The surface this antibody Fv covers is a patch of helices and adjoining loops in the C-terminal half of its target, a helix-turn-helix DNA binding domain protein from unclassified Caudoviricetes. The patch mixes leucines and tyrosines with several arginines, and includes a glycine-rich turn and the end of the chain.

Target sequence: MGLVPLPSDDEVVKAWREHGKNNSATARALGVNESTIRKVIVRATGRTPRPYKRLPLAGAQLYGAYLKEGGDCHSVGRLARRYGVKPQSVRAALRRYLDRVDPVN

Starting design: VH: EVQLVESGGGLVQPGGSLRLSCAASGFIFSLNDMNWVRQAPGKGLEWVGQISNTALGGTTHYAESVKGRFTISRDDSKNSLYLQMNSLKTEDTAVYYCARYPPFFNGLDYWGQGTTVTVSS VL: DIVMTQTPLSLSVTPGQPASISCKSSQSLVTDYVDGVLNWVLQKPGQSPQRLIYEISNRSSGVPDRFSGSGSGTDFTLKISRVEAEDVGVYYCMQVLNSITFGQGTKLEIK

Structure prediction before any mutation:
């Protein structure tokens, strides 16, 4: 079995646009390293990809906001909408907080 | 390890009352929402109700089929969940499970072994 | 209440063959801001229920990778790539968006 040829710059840019301009998702879709995707996008477009939005709250502050919103899946959704992030990002940050306050959970 | 152990099941006549308990261990009980789910003989799973964690005030929600007859409570100092069942009907015959709804996850992750309630003349 | 409808209700599979279970909800379980409220639960013969798949596609600890969950909107699927004897039992989909409701269950047997 030989090595799979690397995708062309055009194939990478097309896949990148199809995957929401997300380097990690594009790398998974094409079976290459994320750094390869990053290098190609910079070379092909002359631009760095837009920074992924980050959740501006974490830890106890995020947990307090979550409770204030009602402490359920809808609260996660409202926080995600408010901060322009995916619900999974809110849940992941809250799960890291849980791991710190209840490490046996 | 997370453990949930139900108790208090038994035989009761229609119109009677019964109180179920669920003893929890291996996690911080007060951080978790807790649920009762039942399974009639040979049938599927049916949600009974939920009680929220302590930070949310321990609010309760019930399936329509049990509203006004069943009351869920919790005692965080005893790591215990309770189900008070009043005005029991033959349709309430089932195995009753307690189940944990953990913080920040959307679902029931741990279930007890169940306790059997039989409502029969 | 959100009604969850499973098909098929019974499934008999030769060992090593794939299996697929459909779960349809009476209203959408996935939006831009609320997702991951669809779960799969397995009840093996004589046992209590256990979580199999959470948040549509995440396997619980100890669940083999031959199990996969997928879906969006109202349509969700559990797939087993190669059924083994230990997979027998009743599979339930479960939504937690508004209260909790279960599908009717799909009994998986080995033929």
């Amino acid at each position: 079995m030989g090595l799979v040829p690397l995708p062309s710059d055009d194939e990478v840019v097309k896949a990148w646009r199809e995957h929401g301009k997300n380097n990690s998702a594009t790398a998974r879709a094409l079976g290459v390293n994320e750094s390869t995707i990053r290098k190609v996008i910079v070379r092909a477009t002359g631009r760095t990809p837009r920074p992924y939005k980050r959740l501006p709250l974490a830890g106890a502050q995020l947990y307090g906001a979550y409770l204030k919103e009602g402490g359920d899946c809808h609260s996660v959704g409202r926080l995600a909408r408010r901060y322009g992030v995916k619900p999974q990002s809110v849940r992941a940050a809250l799960r890291r907080y849980l791991d710190r306050v209840d490490p046996v959970n | 390890e997370v453990q949930l152990v139900e108790s208090g099941g038994g035989l009761v006549q229609p119109g009677g009352s019964l109180r179920l308990s669920c003893a929890a261990s291996g996690f911080i009980f007060s951080l978790n929402d807790m649920n009762w789910v039942r399974q009639a003989p040979g049938k599927g799973l049916e949600w009974v109700g939920q009680i929220s964690n302590t930070a949310l005030g321990g609010t309760t929600h019930y399936a329509e089929s049990v509203k006004g007859r069943f009351t869920i409570s919790r005692d965080d100092s005893k790591n215990s969940l309770y189900l008070q069942m009043n005005s029991l009907k033959t349709e309430d015959t089932a195995v009753y499970y307690c189940a944990r709804y953990p913080p920040f996850f959307n679902g029931l992750d741990y279930w007890g072994q169940g306790t059997t309630v039989t409502v029969s003349s | 209440d959100i009604v969850m409808t499973q098909t098929p209700l019974s499934l008999s599979v030769t060992p090593g063959q794939p299996a697929s279970i459909s779960c349809k909800s009476s209203q959408s379980l996935v939006t831009d801001y609320v997702d991951g409220v669809l779960n799969w639960v397995l009840q093996k013969p004589g046992q209590s229920p256990q979580r199999l798949i959470y948040e549509i596609s995440n396997r619980s600890s100890g669940v083999p990778d031959r199990f996969s969950g997928s879906g969006s909107g109202t349509d969700f699927t559990l797939k087993i790539s190669r059924v083994e004897a230990e997979d027998v039992g009743v599979y339930y989909c479960m939504q937690v968006l508004n209260s909790i409701t279960f599908g009717q269950g799909t009994k998986l047997e080995i033929k």

Every structure and every effect on binding described here is a computer prediction, not a measurement. Numbering runs sequentially along each chain, without an antibody numbering scheme. Binder residues are marked heavy-chain or light-chain, and all others belong to the target. Each variant is made from, and compared with, the best design so far, and its mutations are carried forward only if it ranks better.

## Variant 1

Heavy-chain L31 in CDR-H1 grazes target Y63, L98, V101 and D102. Light-chain L97 in CDR-L3 rests against target H74 and makes a backbone hydrogen bond with it. What do heavy-chain L31I and light-chain L97I do together?

Prediction: The variant ranks worse and cannot be placed reliably on the target. Isoleucine branches closer to the backbone than leucine and may fit less well, but either mutation could be responsible.

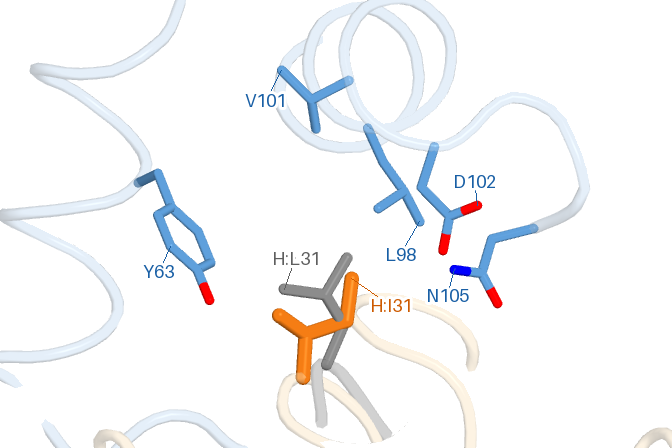
Heavy-chain L31I near target Y63, L98, V101 and D102, with the old side chain gray, the new one orange and target residues blue. These views use one predicted model apiece and draw its polar contacts as dashes; the text follows the consensus of the predictions, so the two can differ.

## Variant 2

Heavy-chain L56 in CDR-H2 covers target L67, G70 and G71. Light-chain D35 in CDR-L1 forms a hydrogen bond with target Q88 and a salt bridge with R91. How does heavy-chain L56Q with light-chain D35S fare?

Prediction: The modelled interaction gets weaker. No dependable structure emerges, although putting an amide against a nonpolar patch and removing a charge partner for target R91 are both plausible costs.

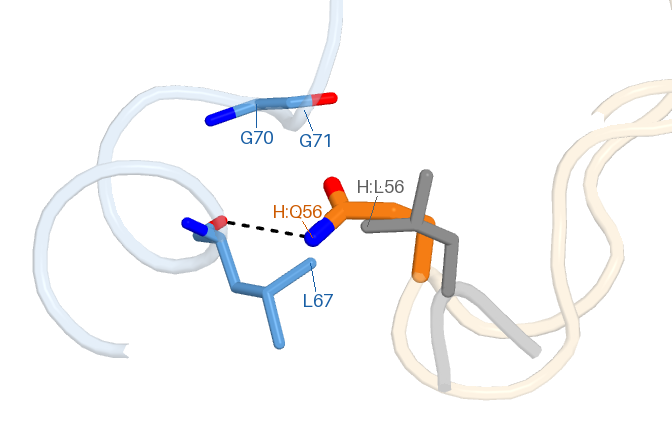
Heavy-chain L56Q beside target L67, G70 and G71.

## Variant 3

Heavy-chain L56 lies over target L67 and the glycine turn, while light-chain V37 in CDR-L1 contacts target C73. What follows from heavy-chain L56V and light-chain V37I?

Prediction: The pair is predicted to be harmful, and its binding geometry is uncertain. Both side chains remain hydrophobic, so size or shape may matter at one or both sites.

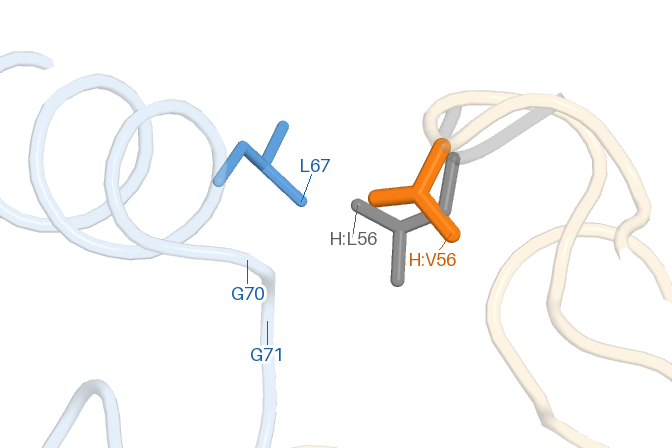
Heavy-chain L56V, laid onto the earlier design's pose, with target L67, G70 and G71.

## Variant 4

Heavy-chain F105 in CDR-H3 leans against target R95. What happens when heavy-chain F105E replaces the ring with an acid?

Prediction: The predicted effect is negative. Glutamate could in principle pair with arginine, but the complex is too uncertain to show such a bond. Opposite charge alone is apparently not enough in this setting.

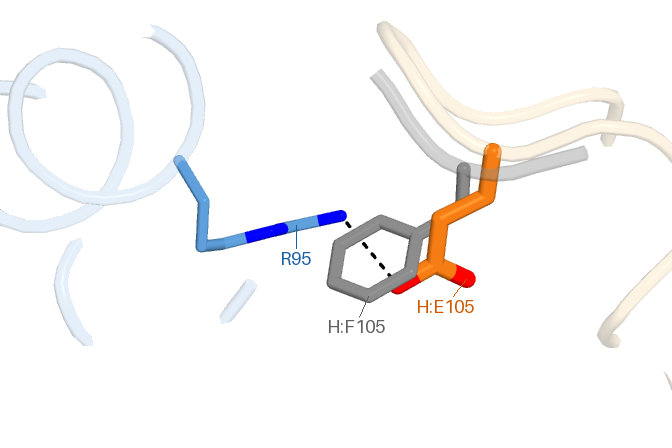
Heavy-chain F105E next to target R95.

## Variant 5

Heavy-chain N32 in CDR-H1 only brushes N105, the target's last residue. How does heavy-chain N32Y compare?

Prediction: It ranks better and becomes the best design so far. The tyrosine forms a hydrogen bond with target D102, probably because its longer side chain spans a gap that asparagine cannot.

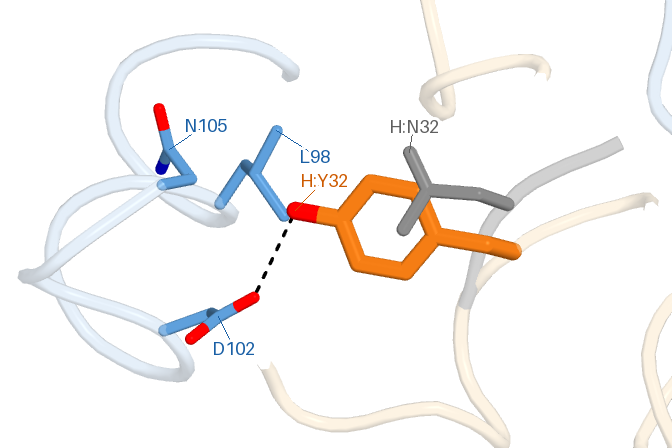
Heavy-chain N32Y with target L98, D102 and N105.

## Variant 6

Heavy-chain S52 in CDR-H2 has no consistent partner on the target, and heavy-chain N106 in CDR-H3 just reaches target C73. What is the effect of heavy-chain S52R and N106Y?

Prediction: The modelled interaction gets stronger, and both mutations are kept. The arginine donates hydrogen bonds to the backbone of target G70 and G71, while the tyrosine settles against C73 and R91. Target R91 also switches its salt bridge from light-chain D35 to light-chain E55. Both larger residues plausibly fill unused space, but their contributions cannot be separated.

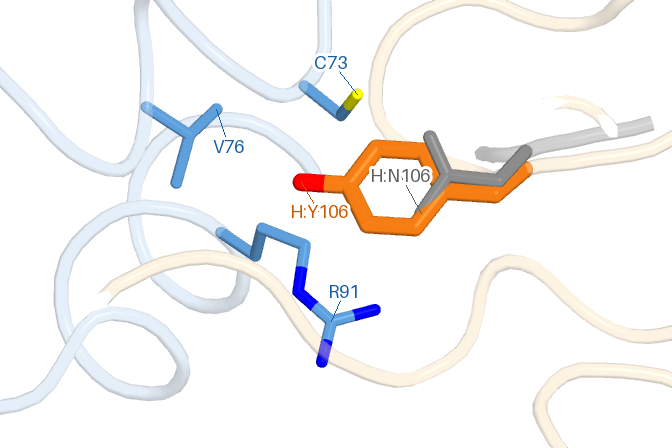
Heavy-chain N106Y among target C73, V76 and R91.

## Variant 7

Heavy-chain N53 in CDR-H2 skims target Y63, and light-chain L97 holds target H74. Where do heavy-chain N53S and light-chain L97W leave the design?

Prediction: The pair is predicted to be harmless, ranking about the same, and is not kept. The serine makes no lasting contact. The tryptophan preserves both the packing and the backbone hydrogen bond with target H74, suggesting room for a larger nonpolar group.

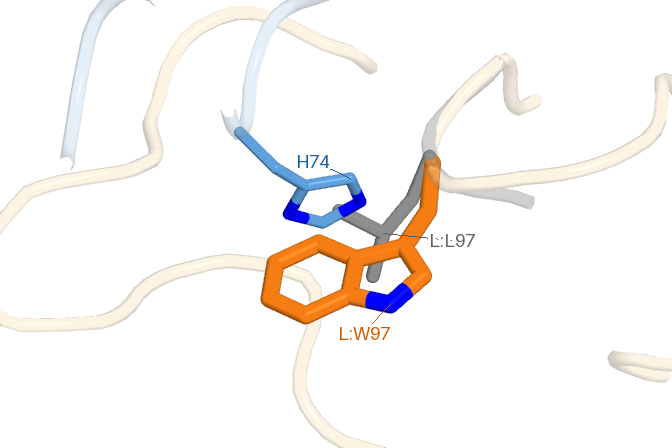
Light-chain L97W at target H74, with the old binder laid onto the new pose.

## Variant 8

Light-chain L97 still meets target H74 through packing and a backbone hydrogen bond. What does light-chain L97H do alone?

Prediction: It ranks far worse. The histidine stays against target H74, but the hydrogen bond disappears. Heavy-chain F104 loses its hold on target R95, and heavy-chain Y106 trades target R91 for D72. The more polar ring seems to disturb the fit well beyond its own site.

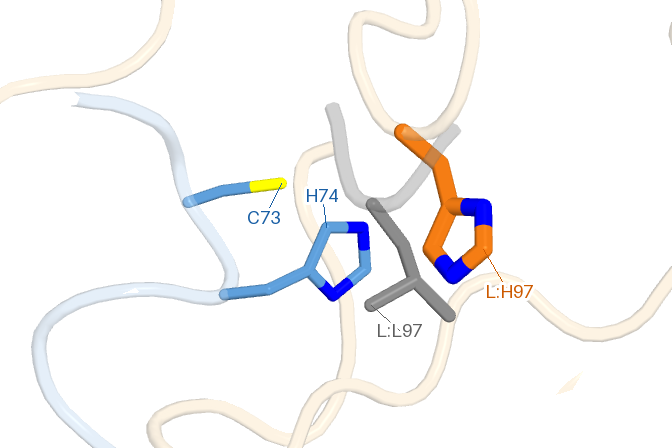
Light-chain L97H beside target C73 and H74.

## Variant 9

Heavy-chain Y106 sits against target C73 and R91. How does the design respond to heavy-chain Y106R?

Prediction: The modelled interaction gets much weaker. The new arginine lies against target R95, bringing two positive charges together. The backbone hydrogen bonds linking heavy-chain F104 to target R95 and light-chain L97 to target H74 are lost. Repulsion and the missing aromatic packing probably both contribute.

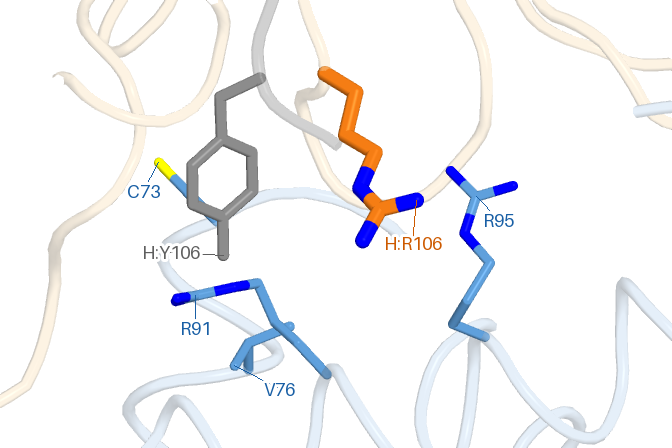
Heavy-chain Y106R with target C73, V76, R91 and R95.

## Variant 10

Light-chain V37 and L97 contact the neighbouring target residues C73 and H74, respectively. What comes of light-chain V37A with L97R?

Prediction: The predicted effect is strongly negative, and the model finds no trustworthy arrangement. Shrinking one hydrophobic side chain and charging the other may leave this stretch of the target poorly supported.

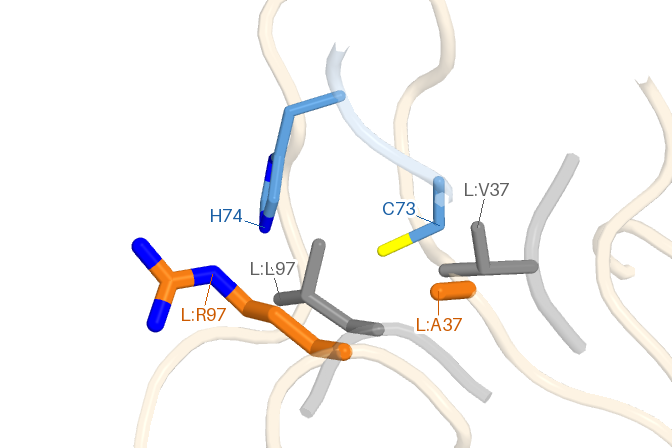
Light-chain L97R and V37A near target C73 and H74.

## Variant 11

Heavy-chain F105 touches target R95, while light-chain E55 in CDR-L2 forms salt bridges with target R91 and R95. How do heavy-chain F105P and light-chain E55R rank?

Prediction: They rank worse. The proline hardly reaches target R95, and the new arginine sits close to the like-charged R91. Nearby contacts reshuffle, with heavy-chain Y106 leaving target R91 and bonding to Y66. Charge reversal is a likely cost, though the proline may share the blame.

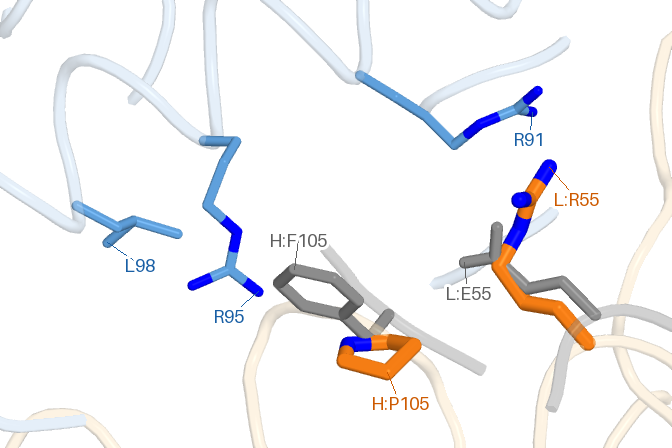
Light-chain E55R and heavy-chain F105P with target R91, R95 and L98.

## Variant 12

Heavy-chain N53 makes only glancing contact with target Y63. What does heavy-chain N53I bring?

Prediction: It is predicted to be helpful and is carried forward. The isoleucine lightly touches target Y63 and L67, while heavy-chain A55 loses its contact with L67. A nonpolar residue may suit these neighbours, but the contacts do not clearly explain the gain.

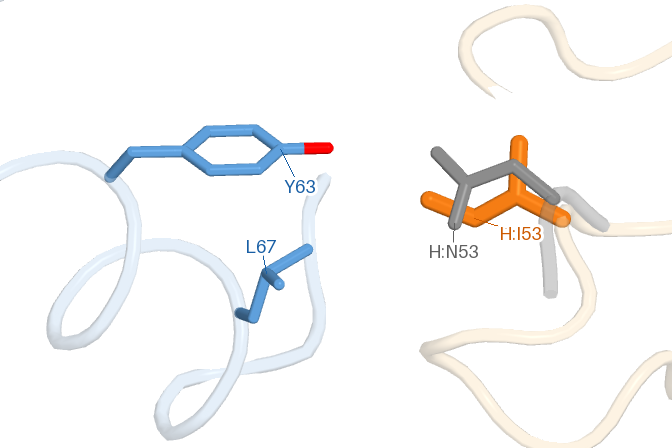
Heavy-chain N53I near target Y63 and L67.

## Variant 13

Light-chain E55 pairs with both target R91 and R95. What if light-chain E55Q removes its charge while keeping its approximate shape?

Prediction: The modelled interaction gets weaker. Both salt bridges vanish, leaving a faint contact with target R91, and heavy-chain F104 loses its backbone hydrogen bond with R95. This points to the negative charge itself as the useful feature.

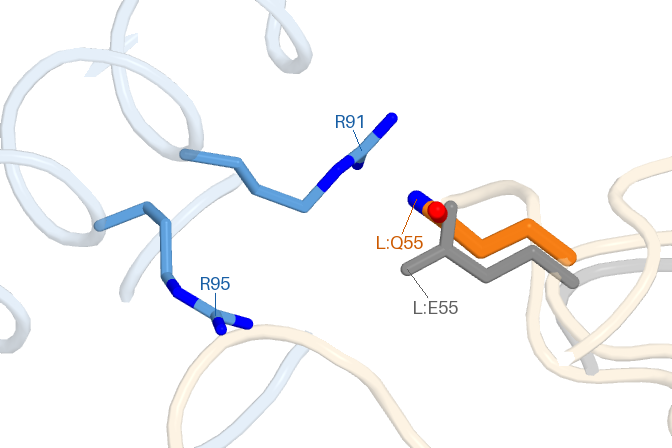
Light-chain E55Q facing target R91 and R95.

## Variant 14

Heavy-chain I28 in CDR-H1 lies against target D102 and makes a backbone hydrogen bond with it. How does heavy-chain I28N fare?

Prediction: The predicted effect is neutral, so isoleucine stays. Asparagine makes the same contacts, probably because a bond made through the backbone depends little on this side chain.

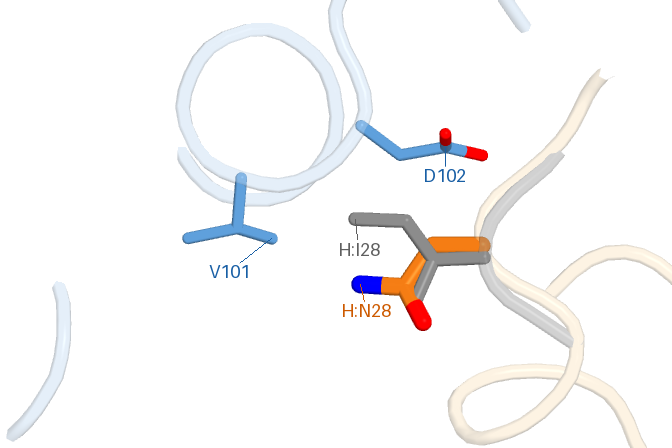
Heavy-chain I28N beside target V101 and D102.

## Variant 15

Light-chain L97 remains packed against target H74, with its backbone hydrogen bond intact. What does light-chain L97R do without an accompanying mutation?

Prediction: It is predicted to be harmful. The binder shifts, and the arginine only grazes target C73 and H74. Heavy-chain F104 and Y106 lose contact with target R95 and R91, respectively. As with histidine, a polar replacement appears to unseat the wider interface.

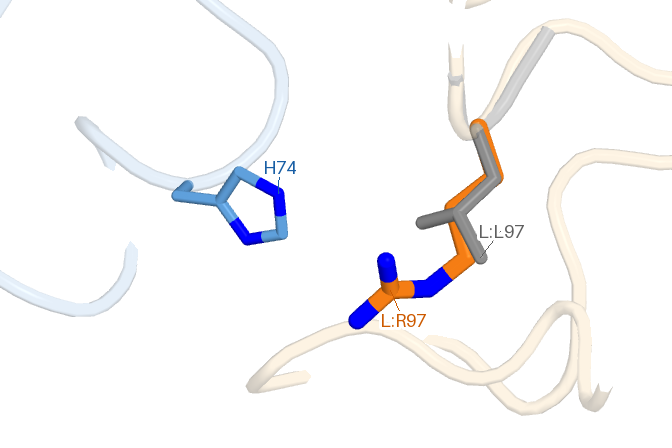
Light-chain L97R at target H74, with the old binder superimposed on the new pose.

## Variant 16

Light-chain Y33 in CDR-L1 spreads across target G77, A80, R81 and P87. What is the result of light-chain Y33D?

Prediction: It ranks about the same, and tyrosine is retained. The aspartate still touches target G77 and forms a salt bridge with R81, which may offset the lost ring contacts.

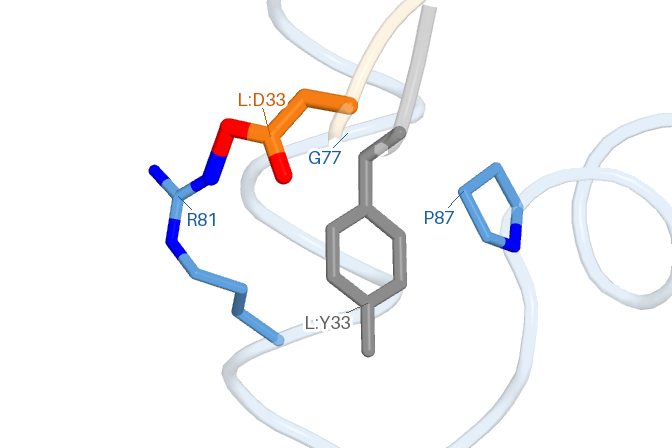
Light-chain Y33D with target G77, R81 and P87, the old binder laid onto the new pose.

## Variant 17

In CDR-H3, heavy-chain P102 has no regular contact with the target, and heavy-chain F105 rests on target R95. What do heavy-chain P102Y and F105D do together?

Prediction: The predicted effect is positive, and both are kept. The tyrosine lies against target R95, L98 and N105 and hydrogen-bonds to D99, while the aspartate forms a salt bridge with R95. Heavy-chain V2, L31 and Y32 also gain packing near the target's C-terminus. Since heavy-chain F105E ranks worse in an earlier background, the acid cannot simply take the credit. Its shorter length or changed surroundings may matter, or the tyrosine may supply the gain.

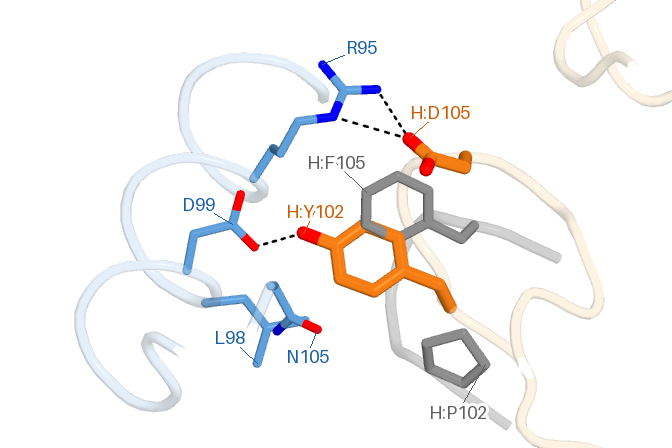
Heavy-chain P102Y and F105D with target R95, L98, D99 and N105.

## What the target wants

Variant 17 is the best design overall and ranks far better than the start, with a confidently predicted interface. It carries heavy-chain N32Y, S52R, N53I, P102Y, F105D and N106Y, and an unchanged light chain.

Final design: VH: EVQLVESGGGLVQPGGSLRLSCAASGFIFSLYDMNWVRQAPGKGLEWVGQIRITALGGTTHYAESVKGRFTISRDDSKNSLYLQMNSLKTEDTAVYYCARYYPFDYGLDYWGQGTTVTVSS VL: DIVMTQTPLSLSVTPGQPASISCKSSQSLVTDYVDGVLNWVLQKPGQSPQRLIYEISNRSSGVPDRFSGSGSGTDFTLKISRVEAEDVGVYYCMQVLNSITFGQGTKLEIK

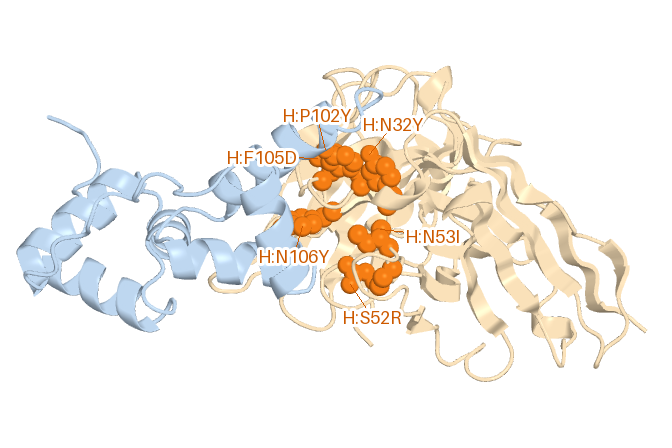
The final complex, with the target pale blue, the binder pale orange and side chains that differ from the start as orange spheres.

The predictions favor an aromatic CDR-H3 with acidic support around target R91 and R95. Heavy-chain F104, which no variant changes, nestles among target Y63, Y66, L94, R95 and L98, flanked by heavy-chain Y102 and Y106. Light-chain E55 supplies negative charge to both arginines. An acid at heavy-chain position 105 is supported only as aspartate alongside heavy-chain Y102.

Around this centre, they favor long hydrogen-bond donors, with heavy-chain Y32 reaching target D102 and N105 and heavy-chain R52 reaching the glycine turn. Nonpolar residues appear to suit heavy-chain positions 53 and 56 near target L67, and light-chain positions 37 and 97 at target C73 and H74. Heavy-chain position 28 tolerates asparagine, and light-chain position 33 tolerates aspartate.

The predictions argue against placing positive charge near target R91 and R95, neutralizing light-chain E55, or putting histidine or arginine at light-chain position 97, where the backbone hydrogen bond with target H74 appears worth preserving.